# Designing a minibinder against a DNA methyltransferase

A tyrosine stands out among the leucines and valines of this site on a DNA methyltransferase, with acidic residues nearby. The target sequence may represent just one domain.

Target: MKYLAANFGKKLREIRKVKGVSQDKLALIADIDRSYVGRIERGEVNITLEKVYKLADALECDVTELLPLT

Starting 91-residue minibinder: SKSKKEKEAKALLLFLIELYESGDDEKKDKKEKREEADKLFKDLLKTLYKKGFDIEIFKKALEELYKEGKISEALFKKVNKILSEVEAENS

This is the structural model for those sequences.
Amino acid sequence: MKYLAANFGKKLREIRKVKGVSQDKLALIADIDRSYVGRIERGEVNITLEKVYKLADALECDVTELLPLT
Amino acid sequence: SKSKKEKEAKALLLFLIELYESGDDEKKDKKEKREEADKLFKDLLKTLYKKGFDIEIFKKALEELYKEGKISEALFKKVNKILSEVEAENS
């Protein structure tokens, strides 16, 4: 599953940067550990559905925008 | 090509199942985590269906994952039931 975890992380980073949100700010809004956001973006950790929804909520985007759909 | 779309659907479904099965909230007991994960998983599949994702391709991909030994029989039956429920509730 590493390929899609890495693609998820890249998508998260792209949207976060487009929204002008730092990793620290995203972690604060989503209530996720600061270092964990960076690891998620690099595809280094398993993520849960709960965290995917929290990240989408914090970035004010649809949850499917974070999925590696193509 | 059709083969590429089927492979991509299988990879996406496996990724979604892995998200579904992961646990990360140590304050919640196992039953509570499972119930929340079930709700979120079904909601995500509903969202994908409403966005035009082909449930039939996902069902085929699920069968292939089971035949390849990537998911248990119990998980196969559970996810297949959820896919059918999403299709019926939104048709």
């Amino acid at each position: 599953m590493k390929y899609l975890a890495a693609n998820f992380g890249k998508k998260l980073r792209e949207i976060r940067k487009v929204k002008g949100v730092s990793q620290d700010k995203l972690a604060l809004i989503a209530d996720i550990d600061r270092s964990y956001v960076g690891r998620i973006e690099r595809g280094e950790v398993n993520i849960t559905l709960e965290k995917v929804y929290k990240l989408a909520d914090a970035l004010e985007c649809d949850v499917t925008e974070l999925l590696p759909l193509t | 090509s059709k083969s590429k779309k089927e492979k991509e659907a299988k990879a996406l479904l496996l990724f979604l199942i892995e998200l579904y099965e992961s646990g990360d909230d140590e304050k919640k007991d196992k039953k509570e985590k499972r119930e929340e994960a079930d709700k979120l998983f079904k909601d995500l599949l509903k969202t994908l269906y409403k966005k035009g994702f082909d449930i039939e391709i996902f069902k085929k991909a699920l069968e292939e994952l089971y035949k390849e030994g990537k998911i248990s029989e119990a998980l196969f039956k559970k996810v297949n039931k959820i896919l059918s429920e999403v299709e019926a509730e939104n048709s």

All structures and binding outcomes here come from prediction rather than experiment.

The binder's first helix meets target residues including L4, F8, L49 and L69, while its second lies against target Y53, V63 and T64. Each design modifies the incumbent, the best so far, and only an improvement is carried forward.

## E36K and T47V

In the second helix, binder E36 sits near the like-charged target E50, and T47 touches target T64. Do E36K and T47V make the binder stick better?

No, predicted binding worsens. K36 finds no steady partner, V47 still touches T64, and binder L16 loses target L67. Removing a likely repulsion is evidently not enough.

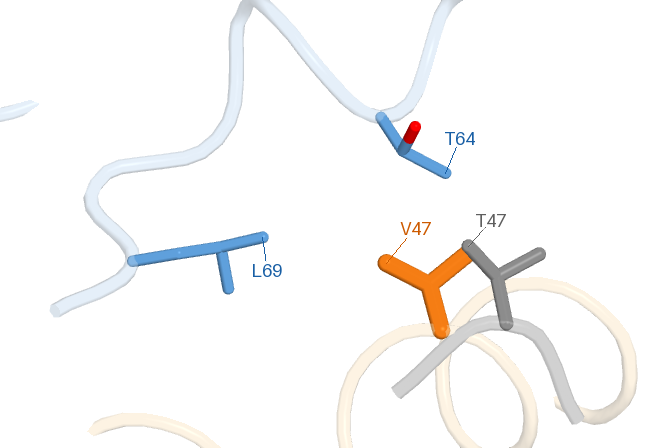
T47V near target T64 and L69, with the old binder laid onto the new pose, the old side chain gray, the new orange and target residues blue. In every panel, a dashed line is a polar contact in that particular model; the text follows the consensus of the predictions, so the two can differ.

## L12F and L19N

In the first helix, binder L12 touches target L69, while L19 rests against target I47, L49 and V52. Is the L12F, L19N variant a stronger binder?

No, it is predicted to be far weaker. No reliable bound arrangement emerges. Placing a polar amide among nonpolar side chains is plausibly costly, though F12 may contribute.

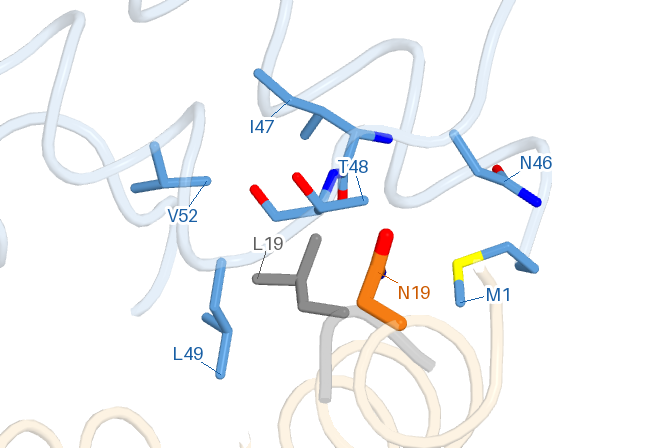
L19N with target M1, N46, I47, T48, L49 and V52.

## A11S and T47R

Binder A11, in the first helix, grazes target M1 and L4, and T47 touches target T64. Would A11S and T47R help or hurt?

They help in the prediction, and this design becomes the incumbent. S11 only brushes L4, but R47 forms a salt bridge with target D62, which binder K51 gives up, and touches target V63. Binder D43 and the L40 backbone gain hydrogen bonds to target Y53. Better seating of the second helix may explain the gain.

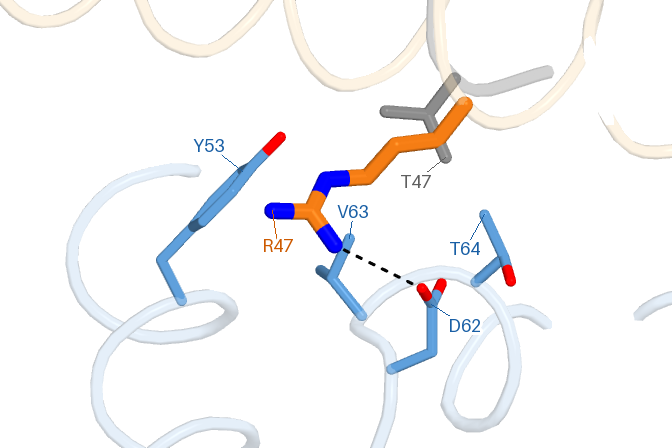
T47R with target Y53, D62, V63 and T64.

## L19F and K51E

Binder L19 touches target I47, L49 and V52, sharing a backbone hydrogen bond with L49. Binder K51, in the second helix, touches target T64. Do L19F and K51E improve the grip?

No, modelled binding gets worse. F19 adds target F8 but loses the backbone bond. E51 hydrogen-bonds to T64, yet brings negative charge close to target D62. Crowding or repulsion could be responsible.

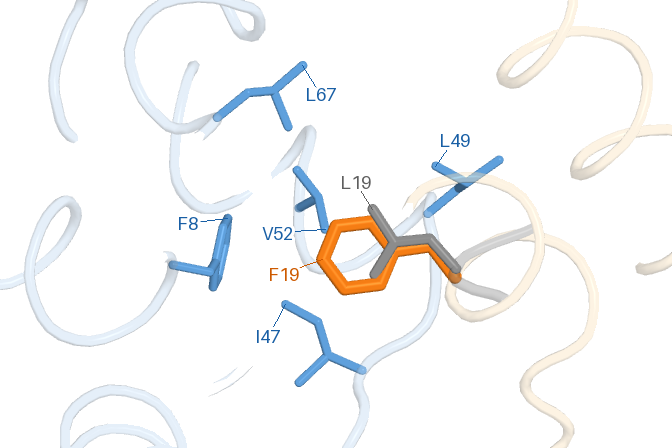
L19F with target F8, I47, L49, V52 and L67.

## E18Y and E26K

Binder E18, in the first helix, touches target M1, while loop residue E26 has no steady partner. Is the E18Y, E26K variant stronger?

No, it is expected to bind about as well. Y18 keeps M1 and hydrogen-bonds to target N46, binder L14 regains M1, and K26 stays free. The added contacts bring no clear benefit.

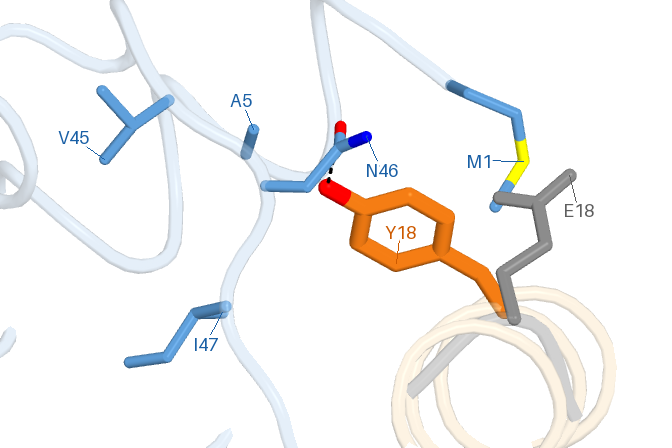
E18Y with target M1, A5, V45, N46 and I47.

## E26D and L48A

Binder E26 is unengaged, whereas L48, in the second helix, lies against target T64 and L67. Would E26D and L48A help or hurt?

They hurt predicted binding. D26 remains free, and A48 scarcely reaches T64. Binder K51 also loses T64, and L19 loses its backbone bond to target L49. Alanine probably leaves a gap that leucine fills.

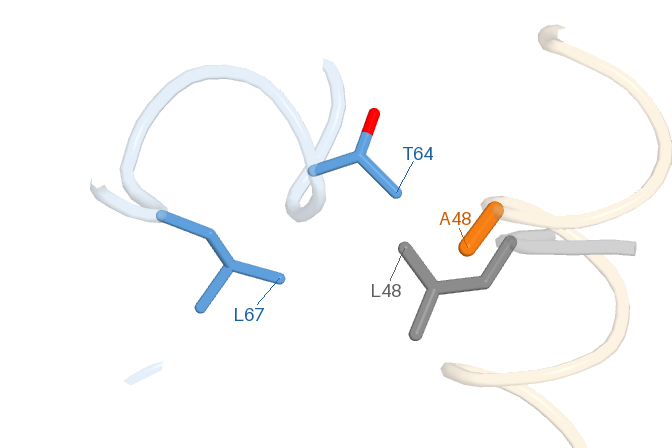
L48A with target T64 and L67.

## E8K and D24E

Binder E8, in the first helix, hydrogen-bonds to target T70, and loop residue D24 touches target T48. Do E8K and D24E make the binder hold tighter?

No, computed binding stays roughly level. K8 only skims T70, and E24 grazes target N46, I47 and T48. The original contacts appear dispensable, perhaps because water competes for such polar groups.

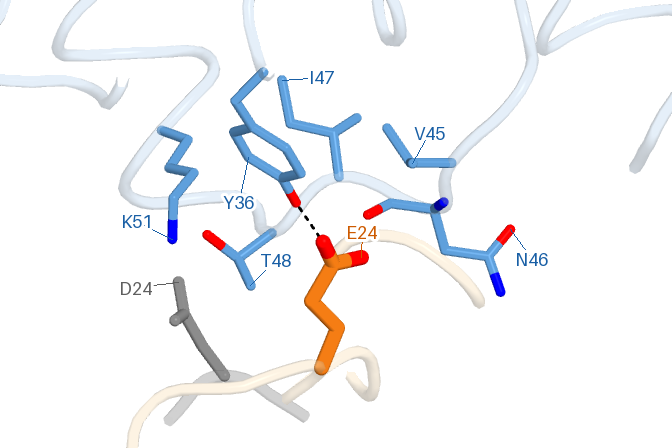
D24E near target N46, I47, T48 and K51.

## F15Y and E18K

Binder F15, in the first helix, nestles against target L4, F8 and P68, and E18 touches target M1. Is the F15Y, E18K variant a stronger binder?

No, its predicted affinity is similar. Y15 keeps the phenylalanine's partners and adds target A5, while K18 lets go of M1. Retaining the aromatic ring likely preserves the fit.

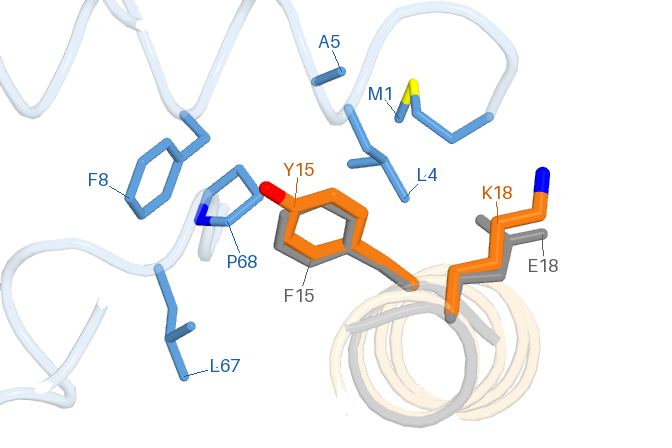
F15Y and E18K with target M1, L4, A5, F8, L67 and P68.

## F15M and F41Y

Binder F15 contacts target L4, F8 and P68, while F41, in the second helix, meets target L49. Would F15M and F41Y help or hurt?

They hurt the modelled interaction. M15 trades F8 for target L67, and Y41 keeps L49. Binder L16 loses L67, and L19 gains L4 but loses target V52 and its backbone bond. Flexible methionine may support its neighbours less well than a ring, although the new hydroxyl on Y41 could also matter.

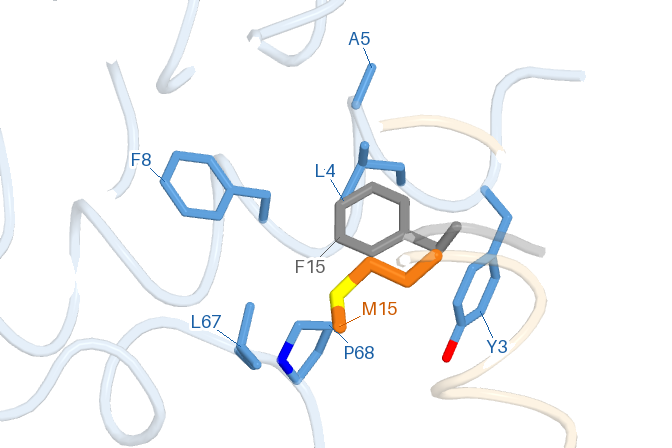
F15M near target L4, F8, L67 and P68.

## L44M and R47D

In the second helix, binder L44 touches target V63 and L67, its backbone hydrogen-bonded to target Y53. R47 pairs with target D62 and touches V63. Do L44M and R47D improve binding?

No, predicted binding declines. M44 retains the leucine's contacts, but D47 makes only glancing ones, and binder K51 takes over the D62 bridge. A short, acidic side chain probably suits this acidic neighbourhood poorly.

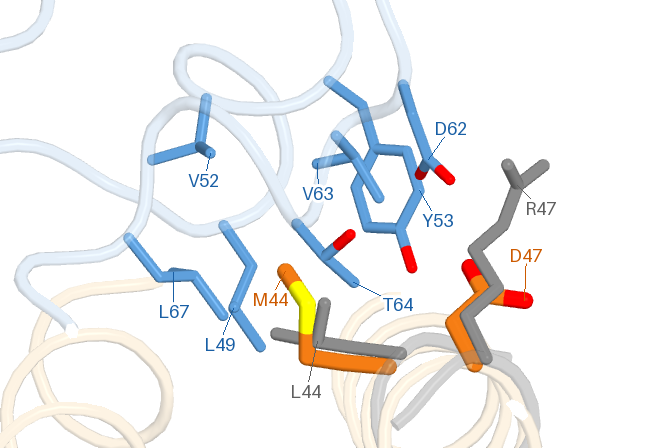
L44M and R47D near target Y53, D62, V63, T64 and L67.

## E8L and L16Y

Binder E8 hydrogen-bonds to target T70, and L16, further along the first helix, touches target L67. Is the E8L, L16Y variant stronger?

No, it is computed to be weaker. The binder shifts, with L8 on target P68 and L69 and Y16 lacking a steady partner. Binder F15 exchanges target F8 and P68 for I47. Either the bulkier tyrosine or the new leucine may draw the helix out of place.

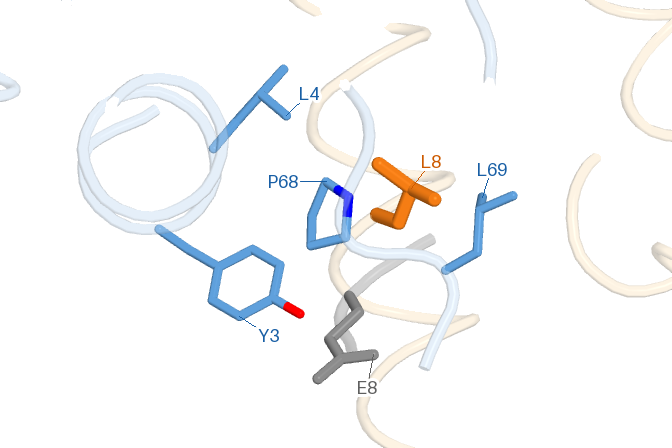
E8L near target Y3, L4, P68 and L69, with the old binder laid onto the new pose.

## L12Y and L19A

Binder L12 touches target L69, and L19 contacts target I47, L49 and V52. Would L12Y and L19A help or hurt?

They help predicted binding, and both join the incumbent. Y12 spans target L67, P68 and L69, while A19 touches only L49. Binder S11 gains a hydrogen bond to the P68 backbone, and F15 now reaches I47 and V52. A broad ring at one end and a small nonpolar residue at the other may let the helix settle, though their contributions cannot be separated.

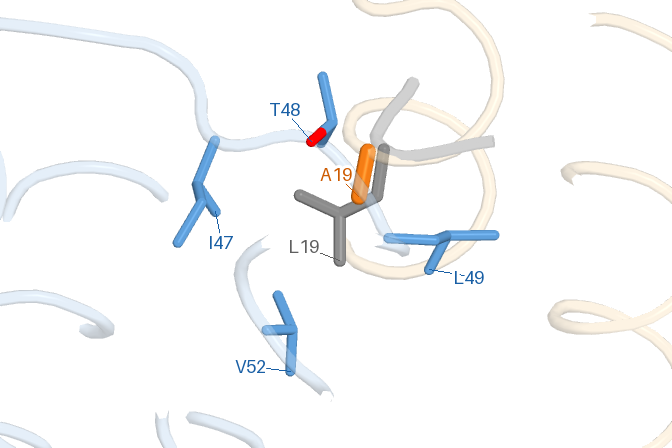
L19A with target I47, T48, L49 and V52.

## F15V and L44E

Binder F15 now touches target L4, F8, I47, V52, L67 and P68, while L44 meets target Y53, V63, T64 and L67. Do F15V and L44E make the binder stick better?

No, predicted binding is far worse. There is no dependable complex to inspect. Valine probably leaves a cavity, and glutamate would bury a charge against a largely nonpolar surface.

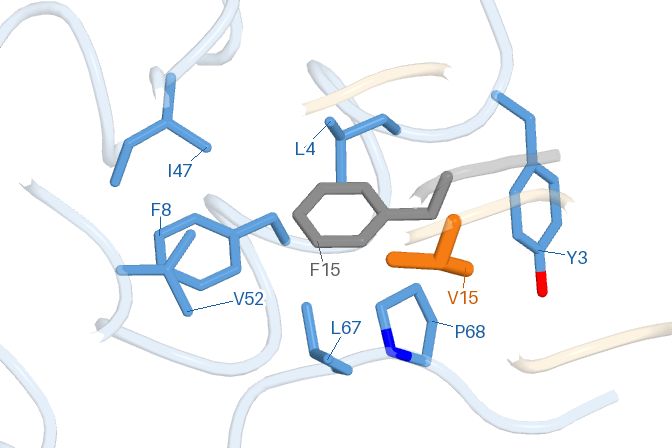
F15V near target L4, F8, I47, V52, L67 and P68.

## E18F and G23Q

Binder E18 touches target M1 and hydrogen-bonds to its backbone, while loop residue G23 has no lasting contact. Is the E18F, G23Q variant stronger?

Yes, it is predicted to be stronger and becomes the incumbent. F18 lies across target L4, A5 and N46, and Q23 brushes target T48. Binder S11 gains a hydrogen bond to target T70, and L16 regains target L67. The ring plausibly buries more surface, but Q23 may contribute, and the earlier design with Y18 shows no such gain.

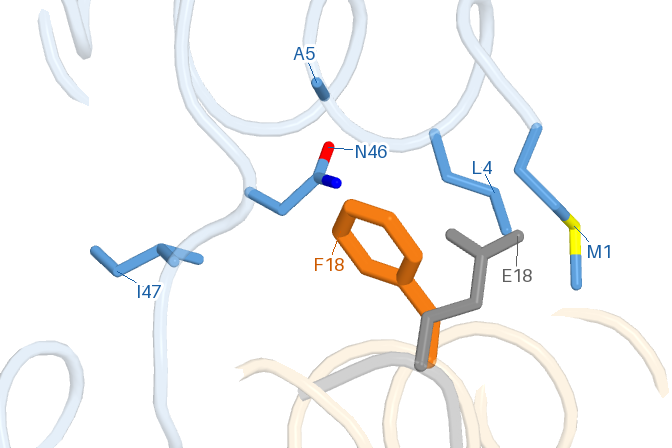
E18F with target M1, L4, A5, N46 and I47.

## L14D and S22A

Binder L14, in the first helix, touches target M1 and L4. Loop residue S22 meets target N46 and T48 and hydrogen-bonds to the target I47 backbone. Would L14D and S22A help or hurt?

Neither, really, according to the prediction. D14 keeps L4 and hydrogen-bonds to target Y3, while A22 keeps its neighbours without the bond. Position 14 may be exposed enough to accept a charge.

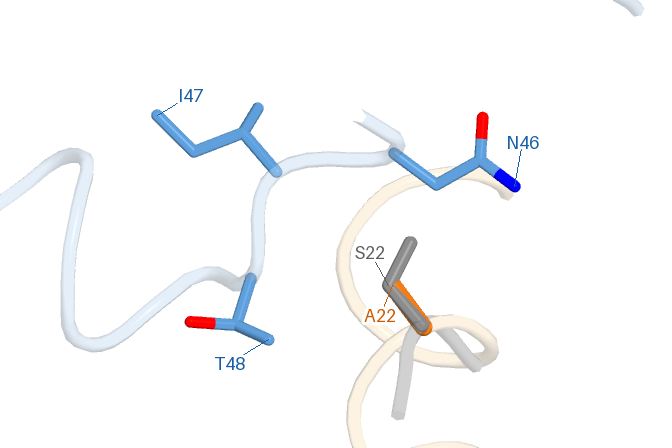
S22A with target N46, I47 and T48.

## S22A and E26K

Binder S22 offers its hydroxyl to the target I47 backbone, and E26 grazes target K51. Do S22A and E26K tighten binding?

No, expected binding hardly moves. A22 again touches target N46 and T48, and K26 has no steady partner. Both designs with A22 suggest that the serine's hydrogen bond adds little.

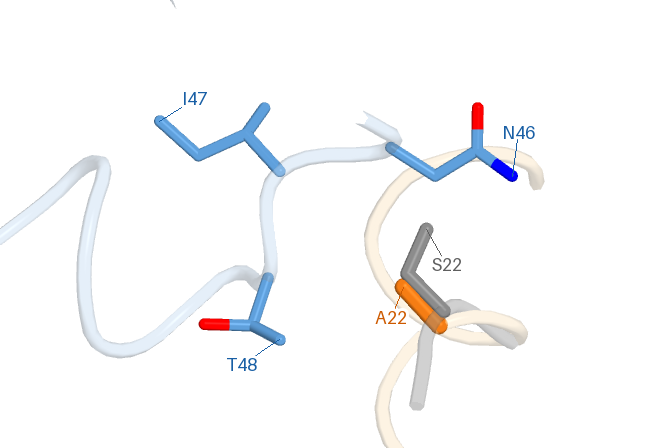
S22A beside target N46, I47 and T48.

## D24Q and R47F

Binder D24 forms a salt bridge with target K51 but sits near target E50. R47 pairs with target D62 and touches target V63 and T64. Is the D24Q, R47F variant stronger?

No, it is predicted to bind about as well. Q24 disengages, while F47 keeps V63 and T64. Binder D43 loses target Y53, but Q23 hydrogen-bonds to the backbones of target L49 and E50. These bonds and the ring's nonpolar contact may offset the lost salt bridges.

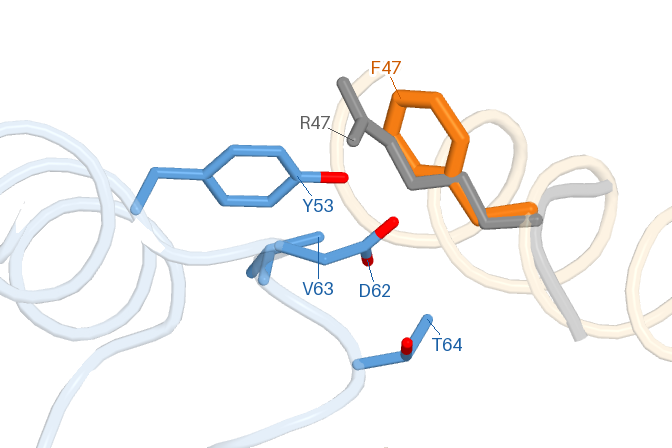
R47F with target Y53, D62, V63 and T64.

## What this target wants

The best design carries A11S, L12Y, E18F, L19A, G23Q and T47R. It is predicted to bind far better than the start, through a confidently modelled interface.

Final sequence: SKSKKEKEAKSYLLFLIFAYESQDDEKKDKKEKREEADKLFKDLLKRLYKKGFDIEIFKKALEELYKEGKISEALFKKVNKILSEVEAENS

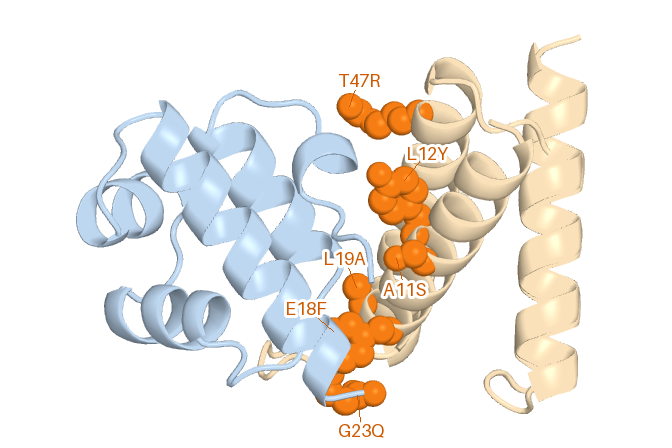
The final complex, with the target pale blue, the binder pale orange and side chains that differ from the start as orange spheres.

The predictions favor a nonpolar core built from both binder helices. It has an aromatic ring at position 15 against target F8 and P68, and leucines at 40, 44 and 48 along target L49, Y53, V63 and L67. Around it, they favor binder Y12 together with a small A19, and F18 together with Q23. Binder position 47 appears to suit a large side chain, arginine or phenylalanine, against target V63 and T64. Binder S11 supplies hydrogen bonds near target T70, while positions 14, 22 and 24 seem tolerant.

The predictions argue against shrinking binder 15 or 48, placing tyrosine at 16, or putting asparagine or phenylalanine at 19. They also disfavor acidic residues at binder 44 in the core, or at 47 and 51 beside target D62. Because every replacement comes paired with another, each of these preferences remains an inference.